Designing a minibinder against an alphaproteobacterial cyclic nucleotide-binding domain protein

This site posed a problem of mixed chemistry: a binder had to cover a largely nonpolar helical surface while accommodating the charged and polar side chains beside it. The target was a cyclic nucleotide-binding domain-containing protein from Alphaproteobacteria, and the binder was an 89-residue, four-helix protein. All structures and binding effects described here were predicted by computation, not measured in a laboratory.

Target sequence: MLAHVVSGGKEFSVGQDLVSEGSRPIYSTLLVEGLAARYKVLENGGRQFTSLQVPGDFVDLHAFLLKTMDHGIVALSLCRVMFADHTKLRVITEKAPHLGRLLWLDTLVDAAIHREWIVAMGRRSKVSHLAHLICELFIRLQVVGHTNGTSFNLG

Starting binder: PSRAEIEAEVARLKVANEAAQQRLLAIPPDDDAGKREVFREIVSNLSQILSYSDDEGDRAYARFLAESLKYEPSMEIVNAAIAILALSQ

The two are predicted to dock like this:
């Protein structure tokens, strides 16, 4: 159902923002291929990552209702995206309440992931945090294809 | 090994890992073999450091990373790690 509301296509290279902090998009961006991250810019100009985004994610769905992005989304690899026009999303939420609830569920899952990141950043050493990120890269980028039904072939 | 020996090894690995991160960022973009080698060093160092942790979560990461090193990491993983390190400087 939601696949029918996405159209267009664009590629982003590593380091390019898929969505910029402070932007006011009239569409939401579906990540089709690649890896991206949410981030906030710190006072020192550095970036604090707050979550990873994988294929299947609407990286900016909250802009549908809040209008302004309060953070950026940057490509960590070559990314391909598609766009869902907010007018089409509005029609879906008005005419198909169960799909509206699925969009709502998506934001709740995203919030739960952010809470886990908050705990990790508040309780973990710099070394542990880096390890967490690298584990997530292995899980999301290599293990899926290798596991063929979630079993690790330990050789 | 004694507690003091473990603490010294952890301190050494932390210094080596910081240096390895800087080396990884300096590797030419087209040197895939070099990138893989240094990335594997970073992961190995993290695994060893966290294996000594009192925290069960850290030790689980250590085991996962050690197991992951049995296979050659894809360049997609390696390049994403480079991007994370470079963009968070």
């Amino acid at each position: 159902m939601l696949a029918h509301v996405v159209s267009g296509g664009k590629e982003f290279s590593v380091g390019q923002d898929l969505v910029s902090e402070g932007s006011r998009p009239i569409y939401s961006t579906l990540l089709v291929e690649g890896l991206a991250a949410r981030y906030k810019v710190l006072e020192n100009g550095g970036r604090q990552f707050t979550s990873l985004q994988v294929p299947g994610d609407f990286v900016d769905l909250h802009a549908f209702l809040l209008k302004t992005m309060d953070h950026g989304i940057v490509a960590l690899s070559l990314c391909r995206v598609m766009f869902a026009d907010h007018t089409k999303l509005r029609v879906i939420t008005e005419k198909a309440p169960h799909l509206g609830r699925l969009l709502w569920l998506d934001t709740l899952v995203d919030a739960a992931i952010h809470r886990e990141w908050i705990v990790a950043m508040g309780r973990r050493s710099k070394v542990s945090h880096l390890a967490h990120l690298i584990c997530e890269l292995f899980i999301r980028l290599q293990v899926v294809g290798h596991t063929n039904g979630t079993s690790f072939n330990l050789g | 090994p004694s507690r003091a020996e473990i603490e010294a090894e952890v301190a050494r690995l932390k210094v080596a890992n910081e240096a390895a991160q800087q080396r990884l960022l300096a590797i030419p973009p087209d040197d895939d073999a070099g990138k893989r080698e240094v990335f594997r060093e970073i992961v190995s160092n993290l695994s060893q450091i966290l294996s000594y942790s009192d925290d069960e979560g850290d030790r689980a990461y250590a085991r996962f990373l050690a197991e992951s090193l049995k296979y050659e990491p894809s360049m997609e993983i390696v390049n994403a790690a480079i991007a994370i390190l470079a963009l968070s400087q």

In the starting model, binder helix 2 lay along target V127, L130, A131 and I134. Helix 3 ran from target R124 to F138, and helix 4 reached L137, L141, F49 and L76. A script chose the replacements, all in the binder. Each variant was compared with the baseline, the best design up to that point.

Y61Q+S68G left predicted binding essentially unchanged. In helix 3, Y61 had hydrogen-bonded to target R124 and rested against A131, H132 and C135, whereas glutamine reached only C135. Glycine gave up the contact of S68 with target F138. These losses cost little, suggesting that neither original side chain was essential. The starting design remained the baseline.

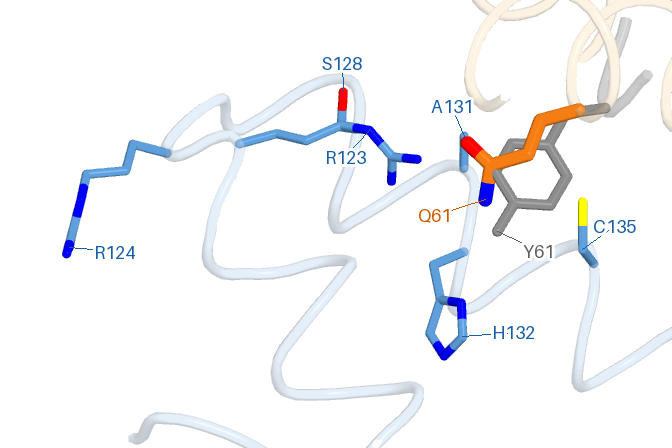
Y61Q near target R124, A131, H132 and C135, with the old side chain in gray, the new one in orange and target residues in blue. The close-ups each come from a single predicted structure, whose polar contacts are dashed; only those that persist from model to model count as bonds in the text.

With N79H+A83T, predicted binding was sharply reduced. Both positions lay in helix 4 by target L76, which N79 grazed and A83 sat against. Larger side chains may have crowded this spot, but the variant had no reliable bound model to show it, and it was dropped.

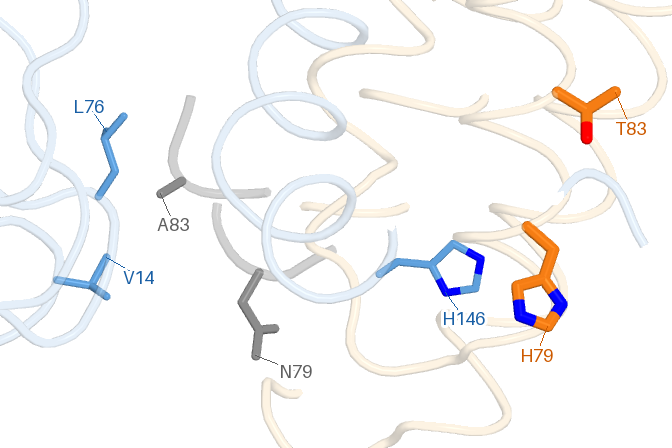
N79H+A83T laid onto the earlier design's pose, near target V14, L76 and H146.

F39Y+E72D also greatly reduced predicted binding. F39, in helix 2, had touched target I134 and F138, and the backbone of loop residue E72 had hydrogen-bonded to target Q142. A tyrosine hydroxyl could be costly among nonpolar neighbors, though no dependable pose emerged and the two replacements could not be separated.

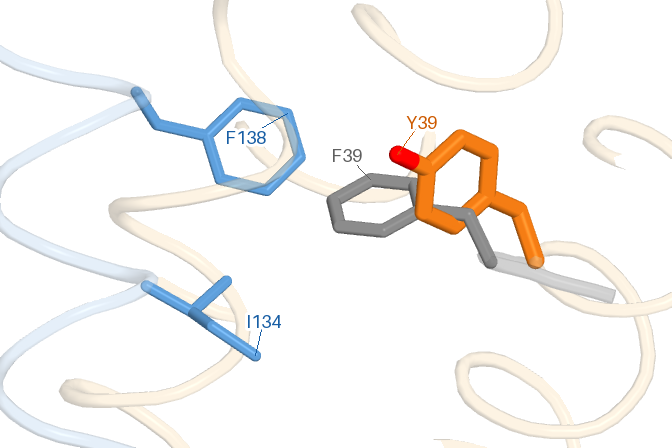
F39Y laid onto the earlier design's pose, beside target I134 and F138.

For Q21M+P73N, predicted binding fell steeply, again without a credible pose. Q21, in helix 1, had only brushed target L130, while P73 had leaned on target F138. Losing proline may have loosened the loop before helix 4, but the methionine could also have been responsible.

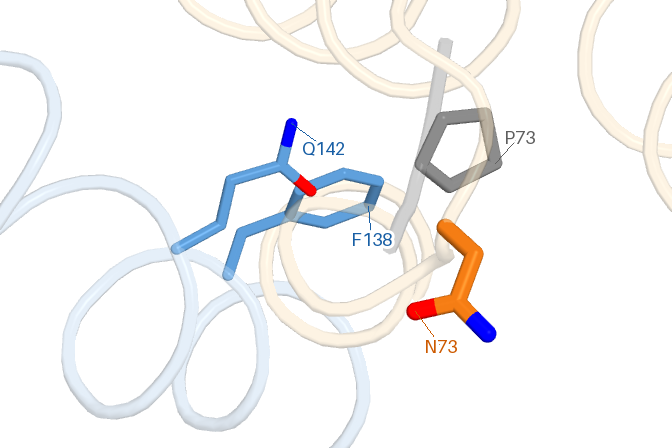
P73N laid onto the earlier design's pose, near target F138 and Q142.

E18D+E72S gave much reduced predicted binding and could not be placed on the target with confidence. E18, in helix 1, had been just within reach of target K126. E72 had bonded to target Q142 through its backbone, which serine also has, so the old contacts offered no clear explanation.

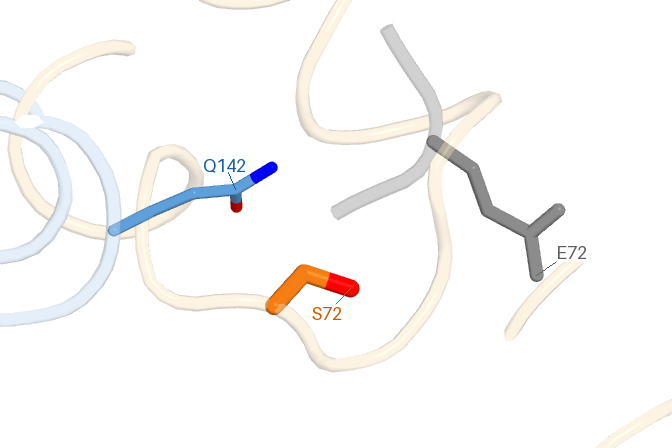
E72S laid onto the earlier design's pose, near target Q142.

E76Q alone reduced predicted binding by a large margin. Binder E76, in helix 4, had rested against target L141, and glutamine removes the charge while keeping nearly the same shape. That contact did not explain why the variant lacked a trustworthy pose. The starting design still stood.

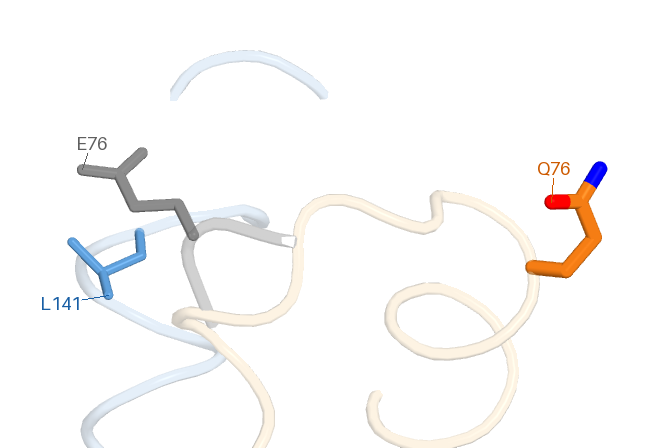
E76Q laid onto the earlier design's pose, beside target L141.

A81F improved predicted binding. Alanine at this helix 4 position had scarcely reached target L137, whereas phenylalanine nestled against L130, L133, I134 and L137. The ring apparently filled a hydrophobic space that a methyl group left open, outweighing the loss of contact between binder F39 and target I134. This variant became the baseline.

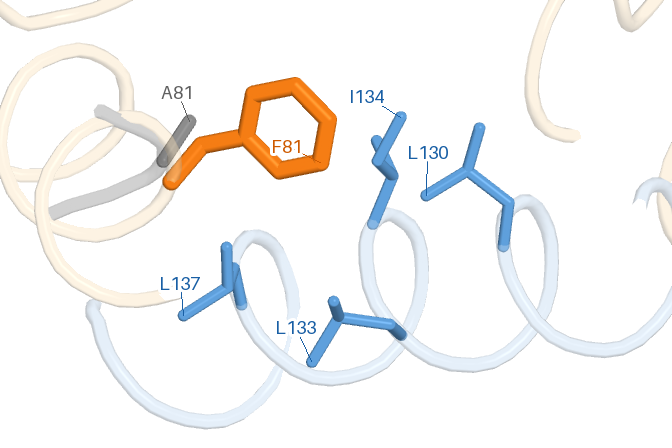
A81F among target L130, L133, I134 and L137.

Predicted binding was about the same after E18A+L65F. Alanine removed the salt bridge that E18 made with target K126 in this baseline. In helix 3, F65 met the same target residues as leucine had, A131, I134 and C135, so the larger side chain found no new partner. Neither replacement was kept.

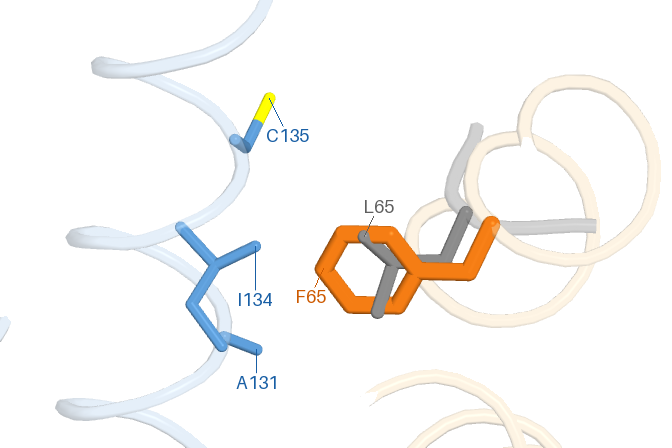
L65F against target A131, I134 and C135.

S74M+Q89H made no appreciable difference to predicted binding. Methionine reached target T147 from a loop position where serine had no lasting contact. At the binder's C-terminus, histidine lost the faint touch of Q89 on target G46, and elsewhere binder E76 left target L141. These peripheral changes seemed either minor or offsetting, and the baseline stayed.

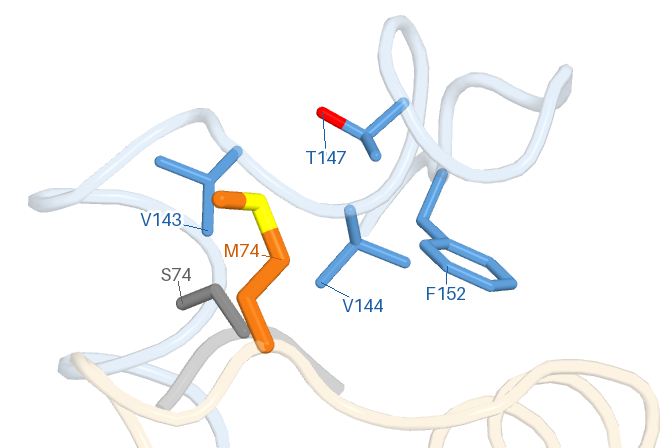
S74M near target V143, V144, T147 and F152.

Y61D+F81A reduced predicted binding. Aspartate formed a salt bridge with target R124 and a hydrogen bond with H132, where tyrosine had made only packing contacts in this baseline. Returning to alanine, however, vacated the space among target L130, L133, I134 and L137. Given the earlier gain from A81F alone, the missing ring was the likely cause, and the variant was set aside.

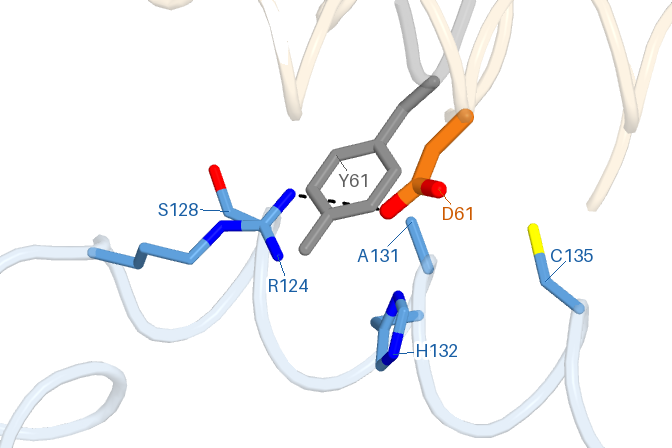
Y61D near target R124, S128, H132 and C135.

When E76Q was made in the baseline carrying F81, predicted binding was unchanged. Glutamine lay against target L141 just as glutamate had. The same replacement had been very damaging in the starting design, so the charge was not a general requirement, and F81 may have made the interface more tolerant. E76 was retained.

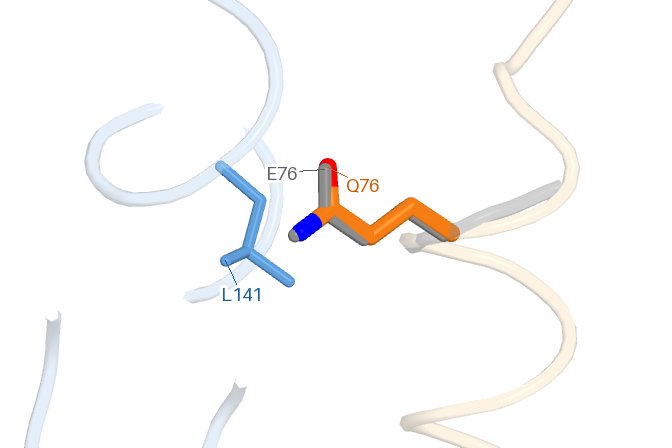
E76Q beside target L141.

K70N had no evident effect on predicted binding. Neither lysine nor asparagine at this helix 3 position made a persistent contact with the target, which probably explained the indifference. The baseline kept its lysine.

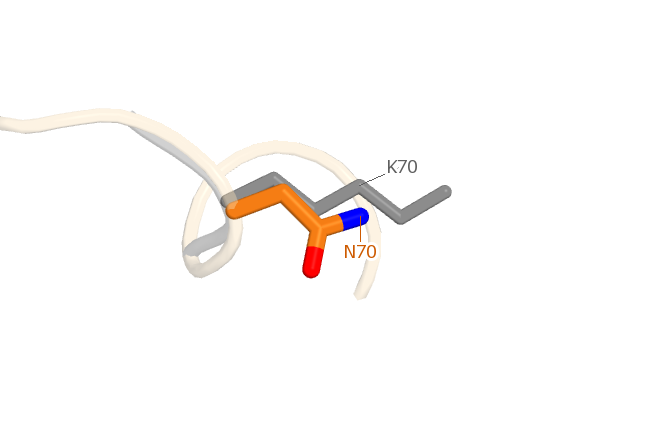
K70N, with no target residue close enough to be drawn.

With D58E+Y61D, predicted binding was improved. D61 again paired with target R124 and hydrogen-bonded to H132, while touching C135. E58 gave up the salt bridge that D58 had made with R124, but kept the hydrogen bond to target S128 and fitted against that residue. The two acids of helix 3 seemed to share out this polar patch well, now with F81 in place, although neither was tested alone on this baseline. Both were carried forward.

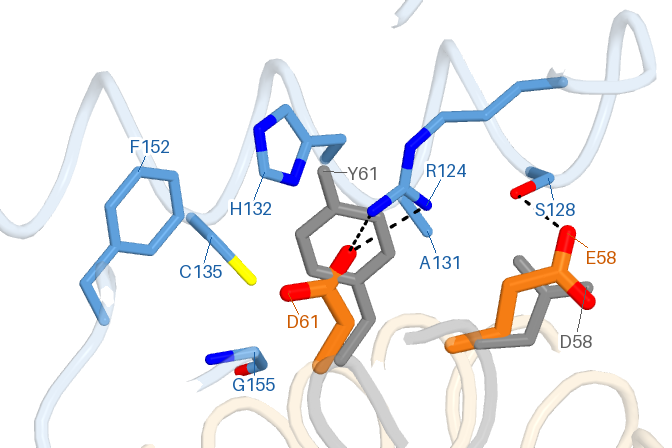
D58E+Y61D near target R124, S128, H132 and C135.

D61T+E76D led to reduced predicted binding. Threonine touched only target A131, abandoning the salt bridge to R124 and the hydrogen bond to H132. The shorter D76 hardly reached target L141. Losing the charge pair was a plausible cause, but the shortening could have contributed, and neither replacement was adopted.

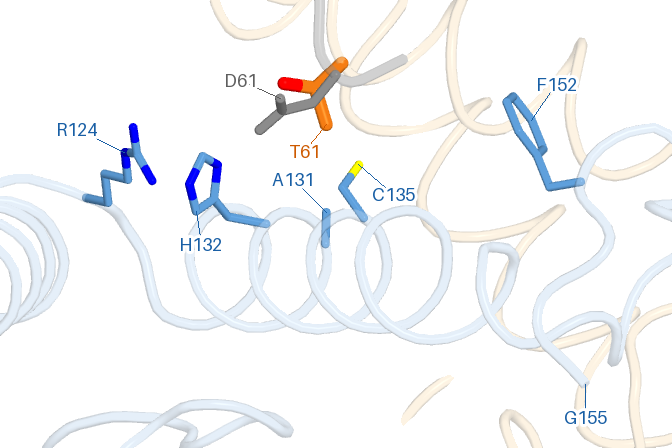
D61T near target R124, A131, H132 and C135.

I42L+Q89L left predicted binding much as it was. In helix 2, leucine skimmed target I134 as lightly as isoleucine had. At the C-terminus, L89 lost the marginal contacts of glutamine with target G46 and R47. Neither position appeared to bear much of the interface, and the baseline was unchanged.

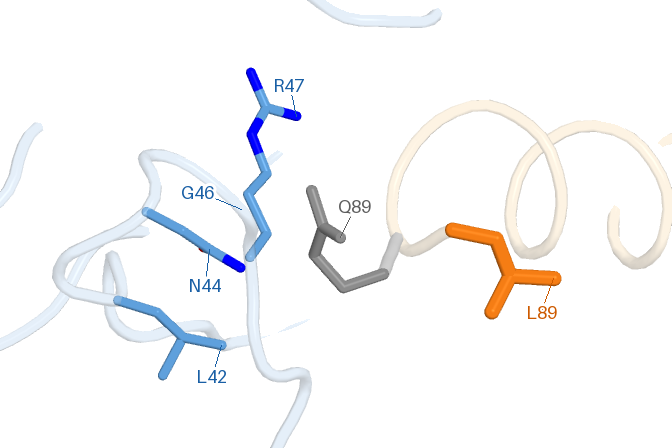
Q89L near target L42, N44, G46 and R47.

Under E72I+I77R, predicted binding was strongly reduced. Position 72 had no stable target contact before or after. In helix 4, arginine still lay against target F138 and L141, as isoleucine had, and added a hydrogen bond to the F138 backbone. That bond may have been poor compensation for putting a charge on a nonpolar surface, though I72 could not be ruled out. Binder D61 also lost its hydrogen bond to target H132, and the variant was discarded.

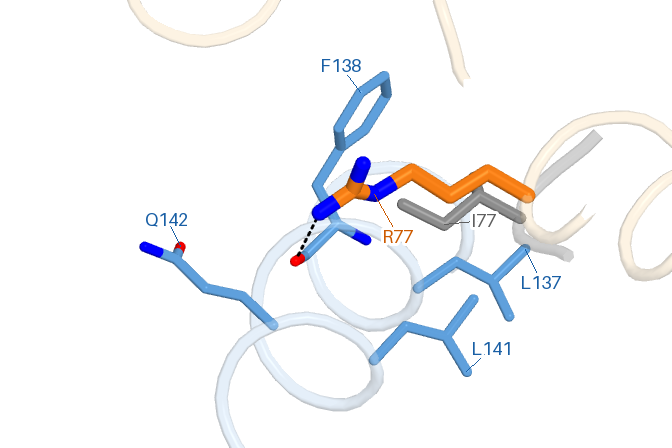
I77R near target L137, F138, L141 and Q142.

G57D+E72P improved predicted binding. G57, in helix 3, had only grazed target R124, while aspartate formed a salt bridge with the neighboring R123. Proline, like the glutamate before it, made no lasting target contact, but it may have stiffened the loop. The salt bridge was the more visible explanation, although the shares of the two replacements were unknown. Both entered the baseline.

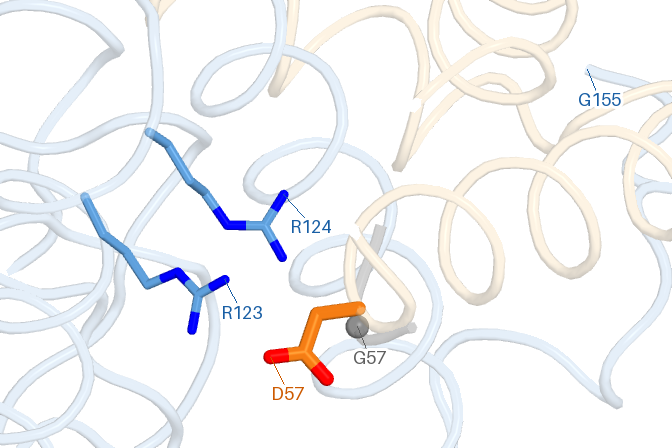
G57D near target R123, R124 and G155.

L46I+F64R produced a large reduction in predicted binding. In helix 2, isoleucine kept the contacts of leucine with target L130 and A131 and added V127. In helix 3, F64 had covered target C135, F138 and I139, whereas arginine only brushed C135. Uncovering this hydrophobic patch was the likelier cause, though the replacements were not tested separately. The bond from binder D61 to target H132 also disappeared, and the baseline stood.

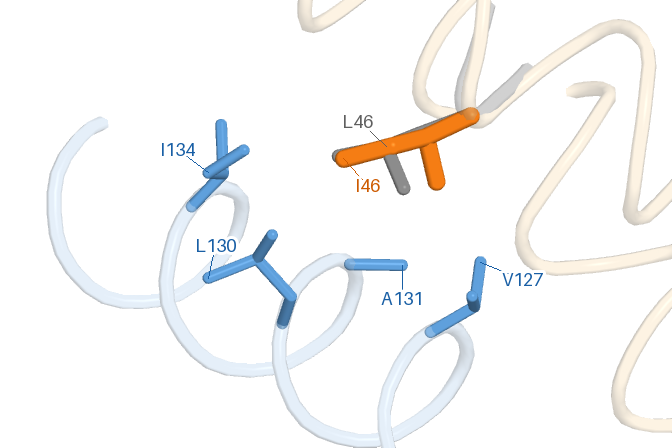
L46I near target V127, L130, A131 and I134.

The best design overall carried G57D+D58E+Y61D+E72P+A81F. Its predicted binding was greatly improved over the start, and its interface was modelled with confidence.

Final binder: PSRAEIEAEVARLKVANEAAQQRLLAIPPDDDAGKREVFREIVSNLSQILSYSDDEDERADARFLAESLKYPPSMEIVNAFIAILALSQ

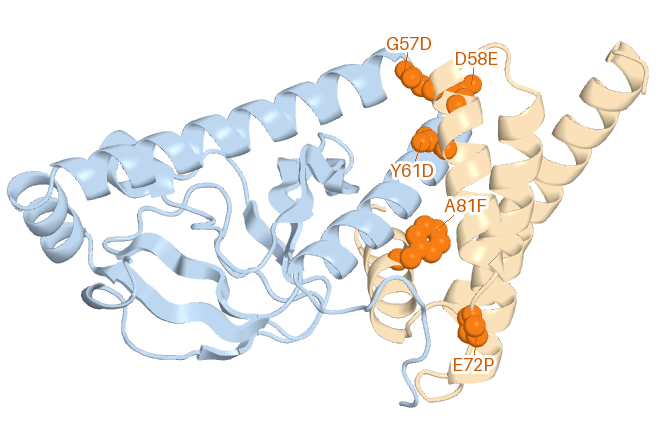
The whole final complex, with the target in pale blue, the binder in pale orange and side chains that differ from the start as orange spheres.

Taken together, the predictions favored a hydrophobic center with an acidic edge. The clearest preference was for a large nonpolar side chain at binder position 81, where phenylalanine met target L130, I134 and L137. Around it, binder F39, L46, F64, L65, I77 and I84 covered the target's nonpolar helical face. At the edge, the favored design placed binder D55 and D57 against target R123, E58 at S128, and D61 between R124 and H132.

The predictions argued against shrinking position 81. Less directly, since the evidence came from paired replacements, they disfavored arginine at binder positions 64 and 77, threonine in place of D61, tyrosine at 39, and larger residues at 79 and 83 beside target L76. Replacements at binder positions 42, 65, 70, 74 and 89 brought no predicted gain.